Client: How does an antibody grip a surface where exposed leucines sit among amides and charged side chains? My target is a CUB domain-containing protein from Daphnia.

Target: MDTPIVPCNVTGVNCGSCKNVTDDGGTIESPHFPEPYDSNLNCLYTINAPYEKKIKLSFTEFKVEKCCDFITVFDELANLIQSSLNGSDTPMAVTSPSNQMTIKFTSNVDNITRFDPPAGPATRWQATYTFM

Starting antibody Fv: VH: QVQLQESGPGLVKPSETLSLTCTVSGYSIYSRSAWNWIRQPFGKGLEWMGYIRYHGQPNFNPSLKNRVTISRDTSKNQFSLKLSSVTAADTAVYYCARGAAEGTFAYWGQGTTVTVSS VL: DIQMTQSPSSLSASVGDRVTITCRASQDIEIALNWYQQKPGKAPKLLIYYAFFLASGVPSRFSGSGSGTDYTFTISSLQPEDIATYFCQQREKNLWTFGGGTKLEIK

Here is the predicted structure of the unmutated complex.
Amino acid sequence: MDTPIVPCNVTGVNCGSCKNVTDDGGTIESPHFPEPYDSNLNCLYTINAPYEKKIKLSFTEFKVEKCCDFITVFDELANLIQSSLNGSDTPMAVTSPSNQMTIKFTSNVDNITRFDPPAGPATRWQATYTFM
Amino acid sequence: QVQLQESGPGLVKPSETLSLTCTVSGYSIYSRSAWNWIRQPFGKGLEWMGYIRYHGQPNFNPSLKNRVTISRDTSKNQFSLKLSSVTAADTAVYYCARGAAEGTFAYWGQGTTVTVSS
Amino acid sequence: DIQMTQSPSSLSASVGDRVTITCRASQDIEIALNWYQQKPGKAPKLLIYYAFFLASGVPSRFSGSGSGTDYTFTISSLQPEDIATYFCQQREKNLWTFGGGTKLEIK
């Protein structure tokens, strides 16, 4: 009766991808990873775990422009789990209380610092998700 | 393709309990999502009544003052609404709907009209 | 509880017109706002989710924008089949609230 679910899906223009998708987890990443992500992005990553499992999202790289770019995490009913993650400090893992998780990534106006040196670290992020 | 269909009596007397069932095909109600009841009085807006989540946890609109019960029968892939102590104000089209991860209602039943009248 | 104020309550426009409908929330809903179309006698149909993503099969003339408390739904060029009532809907703190609706008619 049940239609097979897609464990990971990405929605939005020029958005990133799901990688290494397995029954136990996978990877999500910013557009063009490991290259810097673009400005003016609105991206949704939807993760679906098997029935009785929950989702743990852990960042392996996290460089998100502190001013105006954000990662926001929601549950299966769009209740807010984690608001407004950004900066260069790797956040603590985020756990969904259910078998679904939606991750919204937005980048605003030009993330290139007008006066920053060109050799700085690229703005990019990558996370693994596991089913528990 | 997920399909939802409401069934139940179209006429209910005041003070009685309105009872409706939503039959879901093409998707298991115990695997994902929240399974919702939404109503619409004639010519008026939509009112969310409550849901039952895939793992069995219900939640109800406080404005209905605990008159609402939502339950499920997993062997028939159905979920049901009971609304107690009905009055003429409860006359409406009643929809069942699947809640999605985006906080949306992407799949709706056709709706069933329930009239509360003596 | 979050209150949704949708305006206008009714609207008349000509085919080809740009149509704009707004919803205002009583507090910040962080773009957790959706738009639905409902034709007479039919269930609502999801058009836009998370303020600006088009649902599958929805024509590109429909768009959404906004943030915080103020959200806008736009039809870039009105078509005859767009006659319907439009609702916004928010989801916050385990409550789903619909706007009062906007009845759209062709002049």

Consultant: It has to cover the greasy groups while giving the polar ones partners to replace water. Every structure and outcome here is predicted, not measured. Numbering runs sequentially along each chain.

Client: Heavy-chain Arg32 lies against target Ile5, Asn99 and Gln100 and hydrogen-bonds to the Ala49 backbone. Light-chain Asn94 bonds to target Asn79. Does Arg32Tyr + Asn94Arg gain affinity?

Consultant: No, predicted affinity falls, so the starting design remains the baseline. No reliable pose emerges. Either change could disrupt hydrogen bonding.

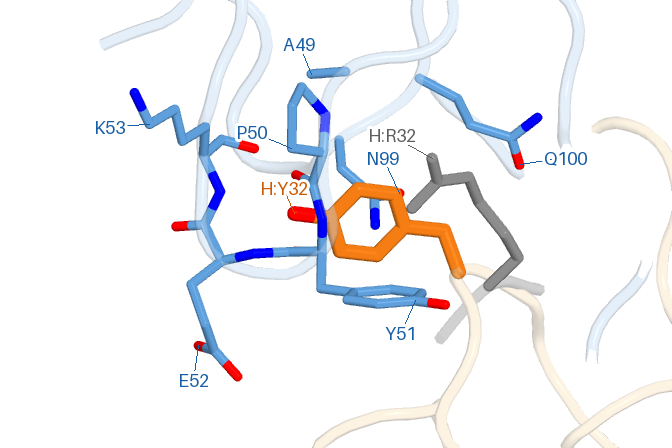
Heavy-chain Arg32Tyr overlaid on the baseline pose, old side chain gray and new orange, with target residues including Ala49, Asn99 and Gln100 blue. Each close-up shows one of several predicted models, with close polar atoms joined by dashes; some don't hold up in repeat predictions, and the text doesn't count them.

Client: Heavy-chain Glu102 grazes target Thr46 and Ala78, light-chain Ile31 rests on target Lys104, and light-chain Lys93 has no steady partner. Does Glu102Asn + Ile31Glu + Lys93Met improve or spoil binding?

Consultant: It improves predicted binding and becomes the baseline. Light-chain Glu31 forms a salt bridge with target Lys104, while the other new residues make only glancing contact. Light-chain Tyr50 gains target Thr102, and heavy-chain Tyr54 loses target Ser98. Charge pairing is a plausible reason, though no change is isolated.

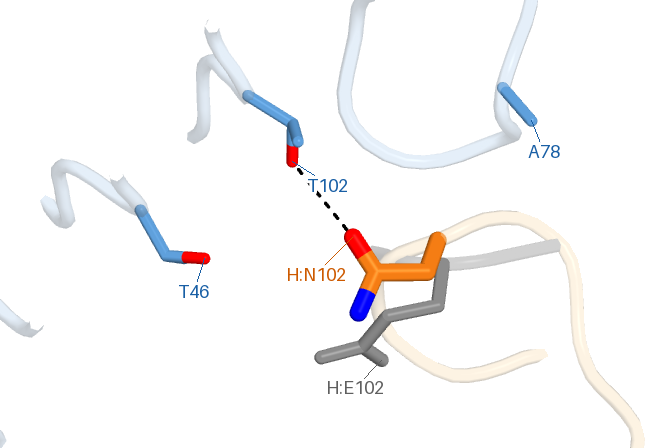
Heavy-chain Glu102Asn beside target Thr46, Ala78 and Thr102.

Client: Light-chain Arg91 lies along target Leu77 and Ala78, hydrogen-bonding to the Leu77 backbone and Asn79. Is Arg91Asn likely to hurt?

Consultant: Yes, it is predicted to hurt badly, leaving no dependable pose. In this baseline, the shorter asparagine may be unable to replace arginine's packing.

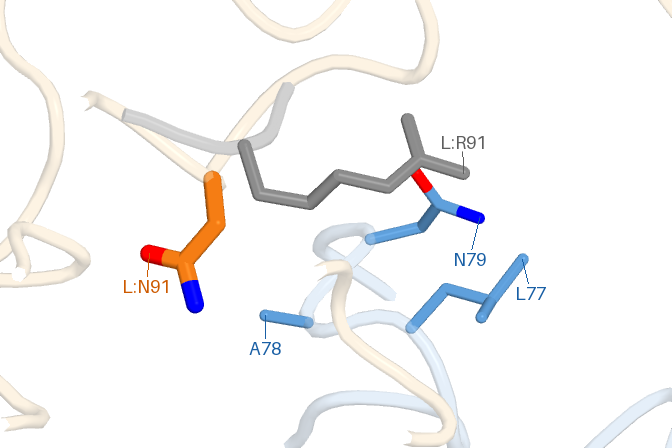
Light-chain Arg91Asn overlaid on the baseline pose, near target Leu77, Ala78 and Asn79.

Client: Light-chain Tyr49, in the framework, touches target Leu44. Does Tyr49Phe raise affinity?

Consultant: Yes, predicted affinity improves, and the change is kept. The ring still meets Leu44, apparently without needing its hydroxyl. Elsewhere, heavy-chain Arg53 gains a salt bridge to target Asp75, heavy-chain Tyr54 trades target Tyr51 for Ser98, and light-chain Glu30 bonds to target Ser83. The local contact alone doesn't explain the gain.

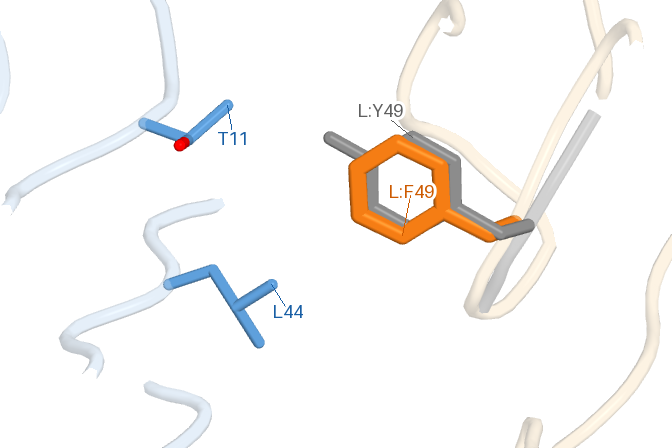
Light-chain Tyr49Phe beside target Thr11 and Leu44.

Client: Heavy-chain Tyr54 covers target Ser98 and Asn99, bonding to the latter's backbone. Light-chain Phe52 meets target Asn42. Does Tyr54Leu + Phe52Leu help or spoil binding?

Consultant: It spoils predicted binding severely, and no convincing complex appears. Leucine lacks both a flat ring and a hydroxyl, so either site could be responsible.

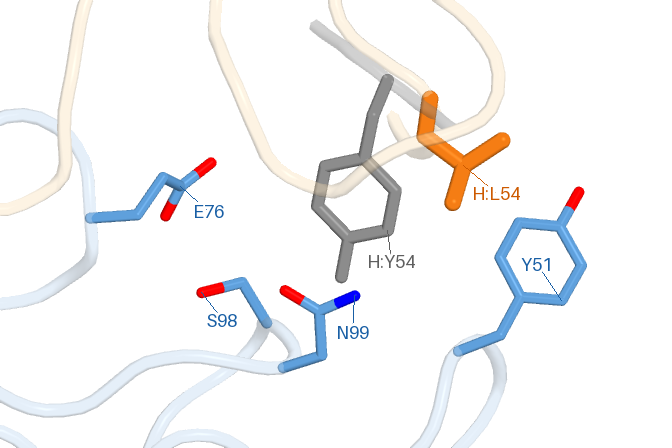
Heavy-chain Tyr54Leu overlaid on the baseline pose, near target Tyr51, Glu76, Ser98 and Asn99.

Client: Heavy-chain Arg98 has no stable target contact, and light-chain Phe49 sits on target Leu44. Would Arg98Thr + Phe49Tyr hurt?

Consultant: No, it is predicted to help, and both changes carry forward. The restored tyrosine still touches Leu44, heavy-chain Tyr54 regains target Tyr51, and light-chain Arg91 picks up a bond to target Asn79. Only Arg98Thr separates this mutant from the baseline before Tyr49Phe, which suggests it supplies the benefit. Since the threonine has no steady contact either, it may act through loop shape.

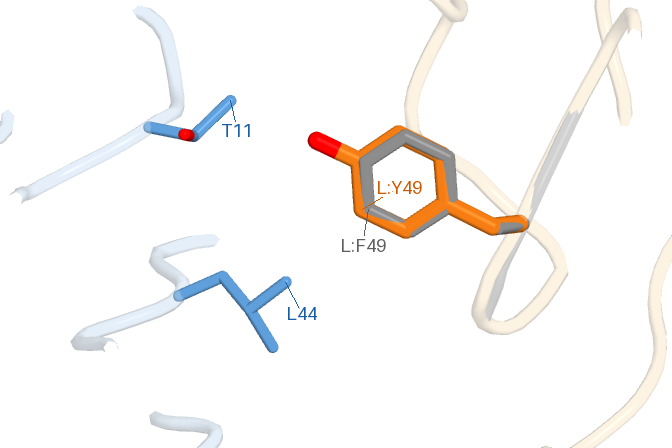
Light-chain Phe49Tyr beside target Thr11 and Leu44.

Client: Heavy-chain Thr104 has no steady partner on the target, while light-chain Arg91 engages target Leu77, Ala78 and Asn79. Does Thr104Asn + Arg91Asn gain affinity?

Consultant: Yes, computed affinity improves, making this the baseline. Light-chain Asn91 keeps the bonds to the Leu77 backbone and Asn79, and light-chain Asn94 adds a backbone bond to Asn79. Heavy-chain Asn104 makes no lasting contact. Arg91Asn fares badly in the earlier setting, so heavy-chain Thr98, Asn104 or both may let the loops accommodate it.

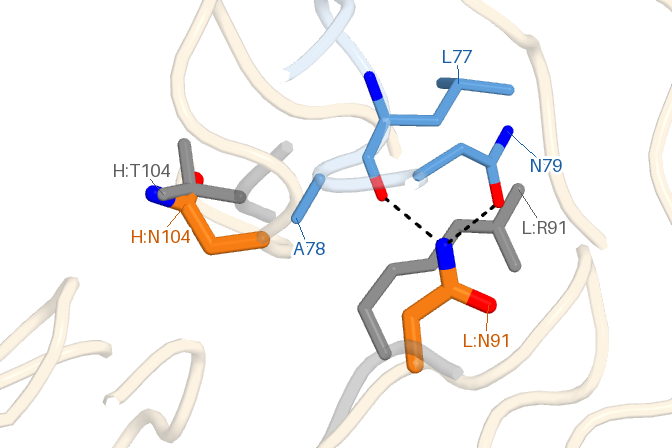
Light-chain Arg91Asn and heavy-chain Thr104Asn, with target Leu77, Ala78 and Asn79.

Client: Heavy-chain Arg32 now contacts target Ile5 and Asn48 and bonds to Ala49 and Asn99. Light-chain Tyr50 spans target Leu44, Phe74, Ala78 and Thr102. Does Arg32Ala + Tyr50Thr improve or spoil binding?

Consultant: Modelled binding is far worse, with no settled pose. Both changes shrink well-connected side chains, probably sacrificing hydrogen bonds at one site and hydrophobic cover at the other.

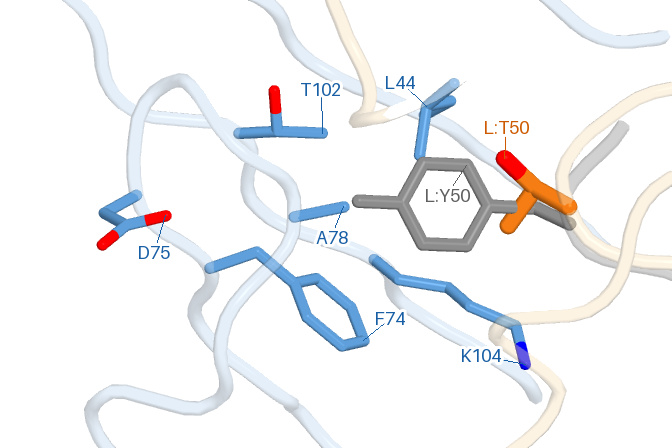
Light-chain Tyr50Thr among target Leu44, Phe74, Ala78 and Thr102.

Client: Heavy-chain Tyr30 brushes target Tyr51, and heavy-chain Tyr54 contacts target Tyr51, Ser98 and Asn99. Light-chain Phe53 covers target Thr11, Asn42, Cys43 and Leu44. Is Tyr30Phe + Tyr54Phe + Phe53Ser likely to hurt?

Consultant: Yes, the expected loss is large, and the pose is uncertain. Tyr54Phe removes the hydroxyl that can bond to the Asn99 backbone, and Phe53Ser removes a broad packing surface. Either could matter, and Tyr30Phe cannot be cleared.

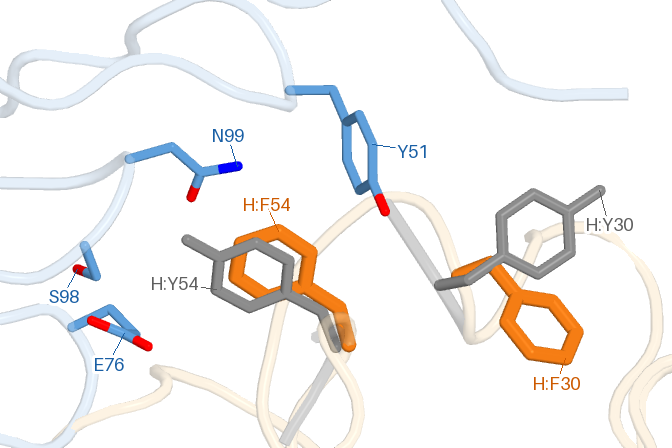
Heavy-chain Tyr54Phe + Tyr30Phe overlaid on the baseline pose, near target Tyr51, Ser98 and Asn99.

Client: Light-chain Trp96 presses against target Leu77. Does Trp96Phe raise affinity?

Consultant: No, predicted affinity is about the same, so tryptophan stays. Phenylalanine also reaches Leu77, suggesting that a smaller aromatic face suffices.

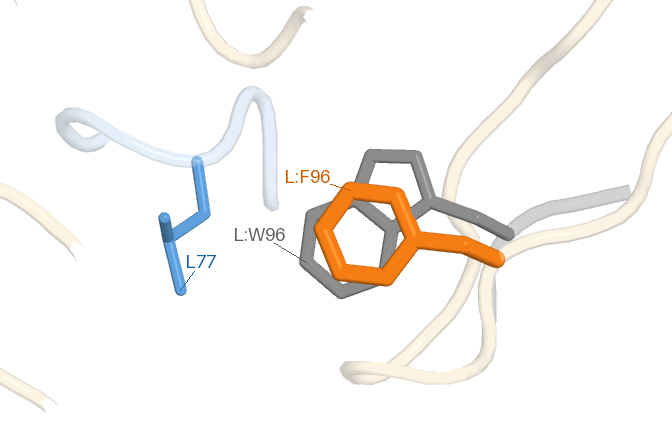
Light-chain Trp96Phe beside target Leu77.

Client: Heavy-chain Ser31 bonds to target Asp2 and Asn99, and heavy-chain Asn102 skims target Leu44, Thr46, Glu76 and Ala78. Light-chain Asn94 bonds to target Asn79. Does Ser31Asp + Asn102Arg + Asn94Thr help or spoil binding?

Consultant: It sharply weakens predicted binding and yields no trustworthy pose. Aspartate might repel Asp2, arginine might crowd the interface, and threonine might lose a bond to Asn79. This mutant cannot separate those possibilities.

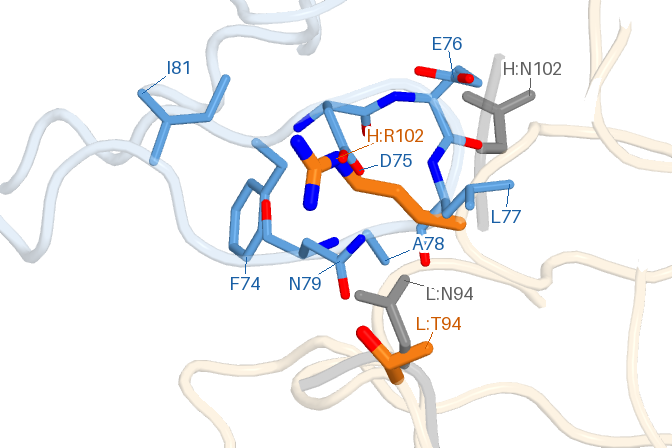
Heavy-chain Asn102Arg and light-chain Asn94Thr overlaid on the baseline pose, near target Glu76, Leu77, Ala78 and Asn79.

Client: Heavy-chain Ala101 lightly contacts target Thr46, Glu76, Gln100 and Thr102. Light-chain Phe53 covers the patch around target Leu44. Would Ala101Ser + Phe53His hurt?

Consultant: Yes, the modelled interaction suffers greatly, with no clear placement. Both replacements are more polar and may cost more to strip of water.

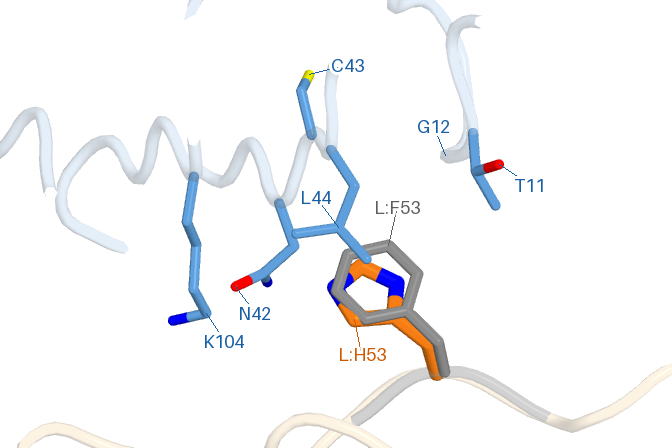
Light-chain Phe53His overlaid on the baseline pose, near target Thr11, Asn42, Cys43 and Leu44.

Client: Heavy-chain Arg32 bonds to target Ala49 and Asn99, and heavy-chain Ala34 touches target Leu77. Does Arg32Tyr + Ala34Gly gain affinity?

Consultant: No, predicted affinity drops steeply, without a credible pose. Tyrosine probably cannot reproduce arginine's bonds, and glycine removes a methyl from beside Leu77. Every mutant replacing this arginine fares worse, though always alongside another change.

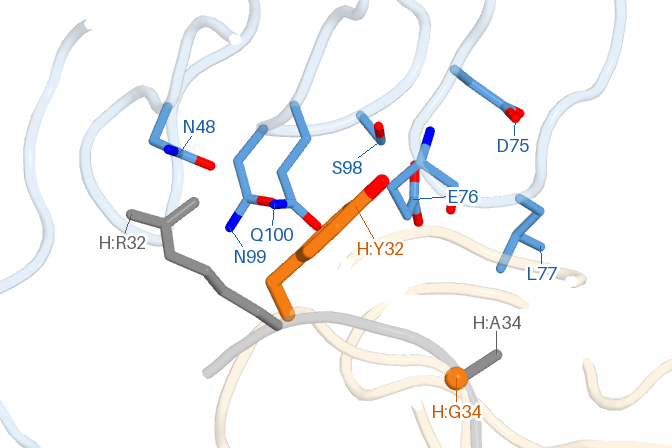
Heavy-chain Arg32Tyr + Ala34Gly overlaid on the baseline pose, near target Asn48, Leu77 and Asn99.

Client: Light-chain Tyr50 lies across target Leu44, Phe74, Ala78 and Thr102. Does Tyr50Lys improve or spoil binding?

Consultant: It spoils predicted binding severely, leaving no reliable pose. Here the change is isolated. A flexible, charged chain probably covers this largely nonpolar patch poorly, and the mutant carrying threonine here also fits a need for the ring.

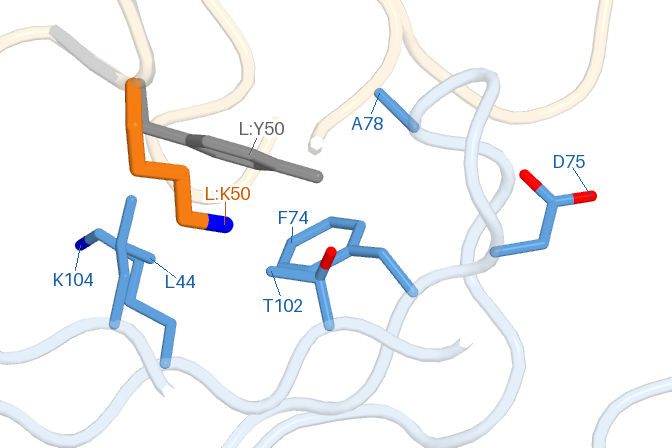
Light-chain Tyr50Lys overlaid on the baseline pose, near target Leu44, Phe74, Ala78, Thr102 and Lys104.

Client: Which design comes out best?

Consultant: The one with heavy-chain Arg98Thr + Glu102Asn + Thr104Asn and light-chain Ile31Glu + Arg91Asn + Lys93Met. It is predicted to bind far better than the start, with a confidently modelled interface.

Final design: VH: QVQLQESGPGLVKPSETLSLTCTVSGYSIYSRSAWNWIRQPFGKGLEWMGYIRYHGQPNFNPSLKNRVTISRDTSKNQFSLKLSSVTAADTAVYYCATGAANGNFAYWGQGTTVTVSS VL: DIQMTQSPSSLSASVGDRVTITCRASQDIEEALNWYQQKPGKAPKLLIYYAFFLASGVPSRFSGSGSGTDYTFTISSLQPEDIATYFCQQNEMNLWTFGGGTKLEIK

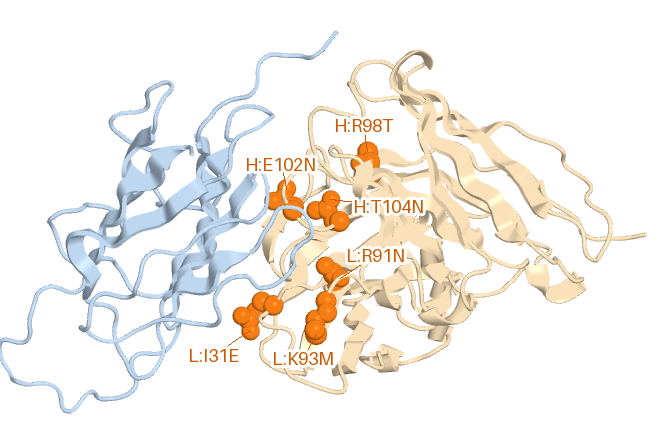
The final complex, target pale blue and binder pale orange, with side chains that differ from the start as orange spheres.

Client: What does this target want from a binder?

Consultant: The predictions favor aromatic cover around target Leu44, from light-chain Tyr50, Phe53 and either tyrosine or phenylalanine at 49. Target Leu77 is surrounded by heavy-chain Ala34 and Tyr51 and an aromatic at light-chain 96.

Around these patches, they favor matched polar partners: heavy-chain Ser31, Arg32 and Tyr54 for target Asn99, heavy-chain Arg53 for target Asp75 and Glu76, and light-chain Glu31 for target Lys104. Light-chain Asn91 and Asn94 serve target Asn79, though Asn91 is favored only with the altered heavy-chain loop.

They argue against shrinking or charging the rings over target Leu44 and, less cleanly, against replacing heavy-chain Arg32 or Tyr54.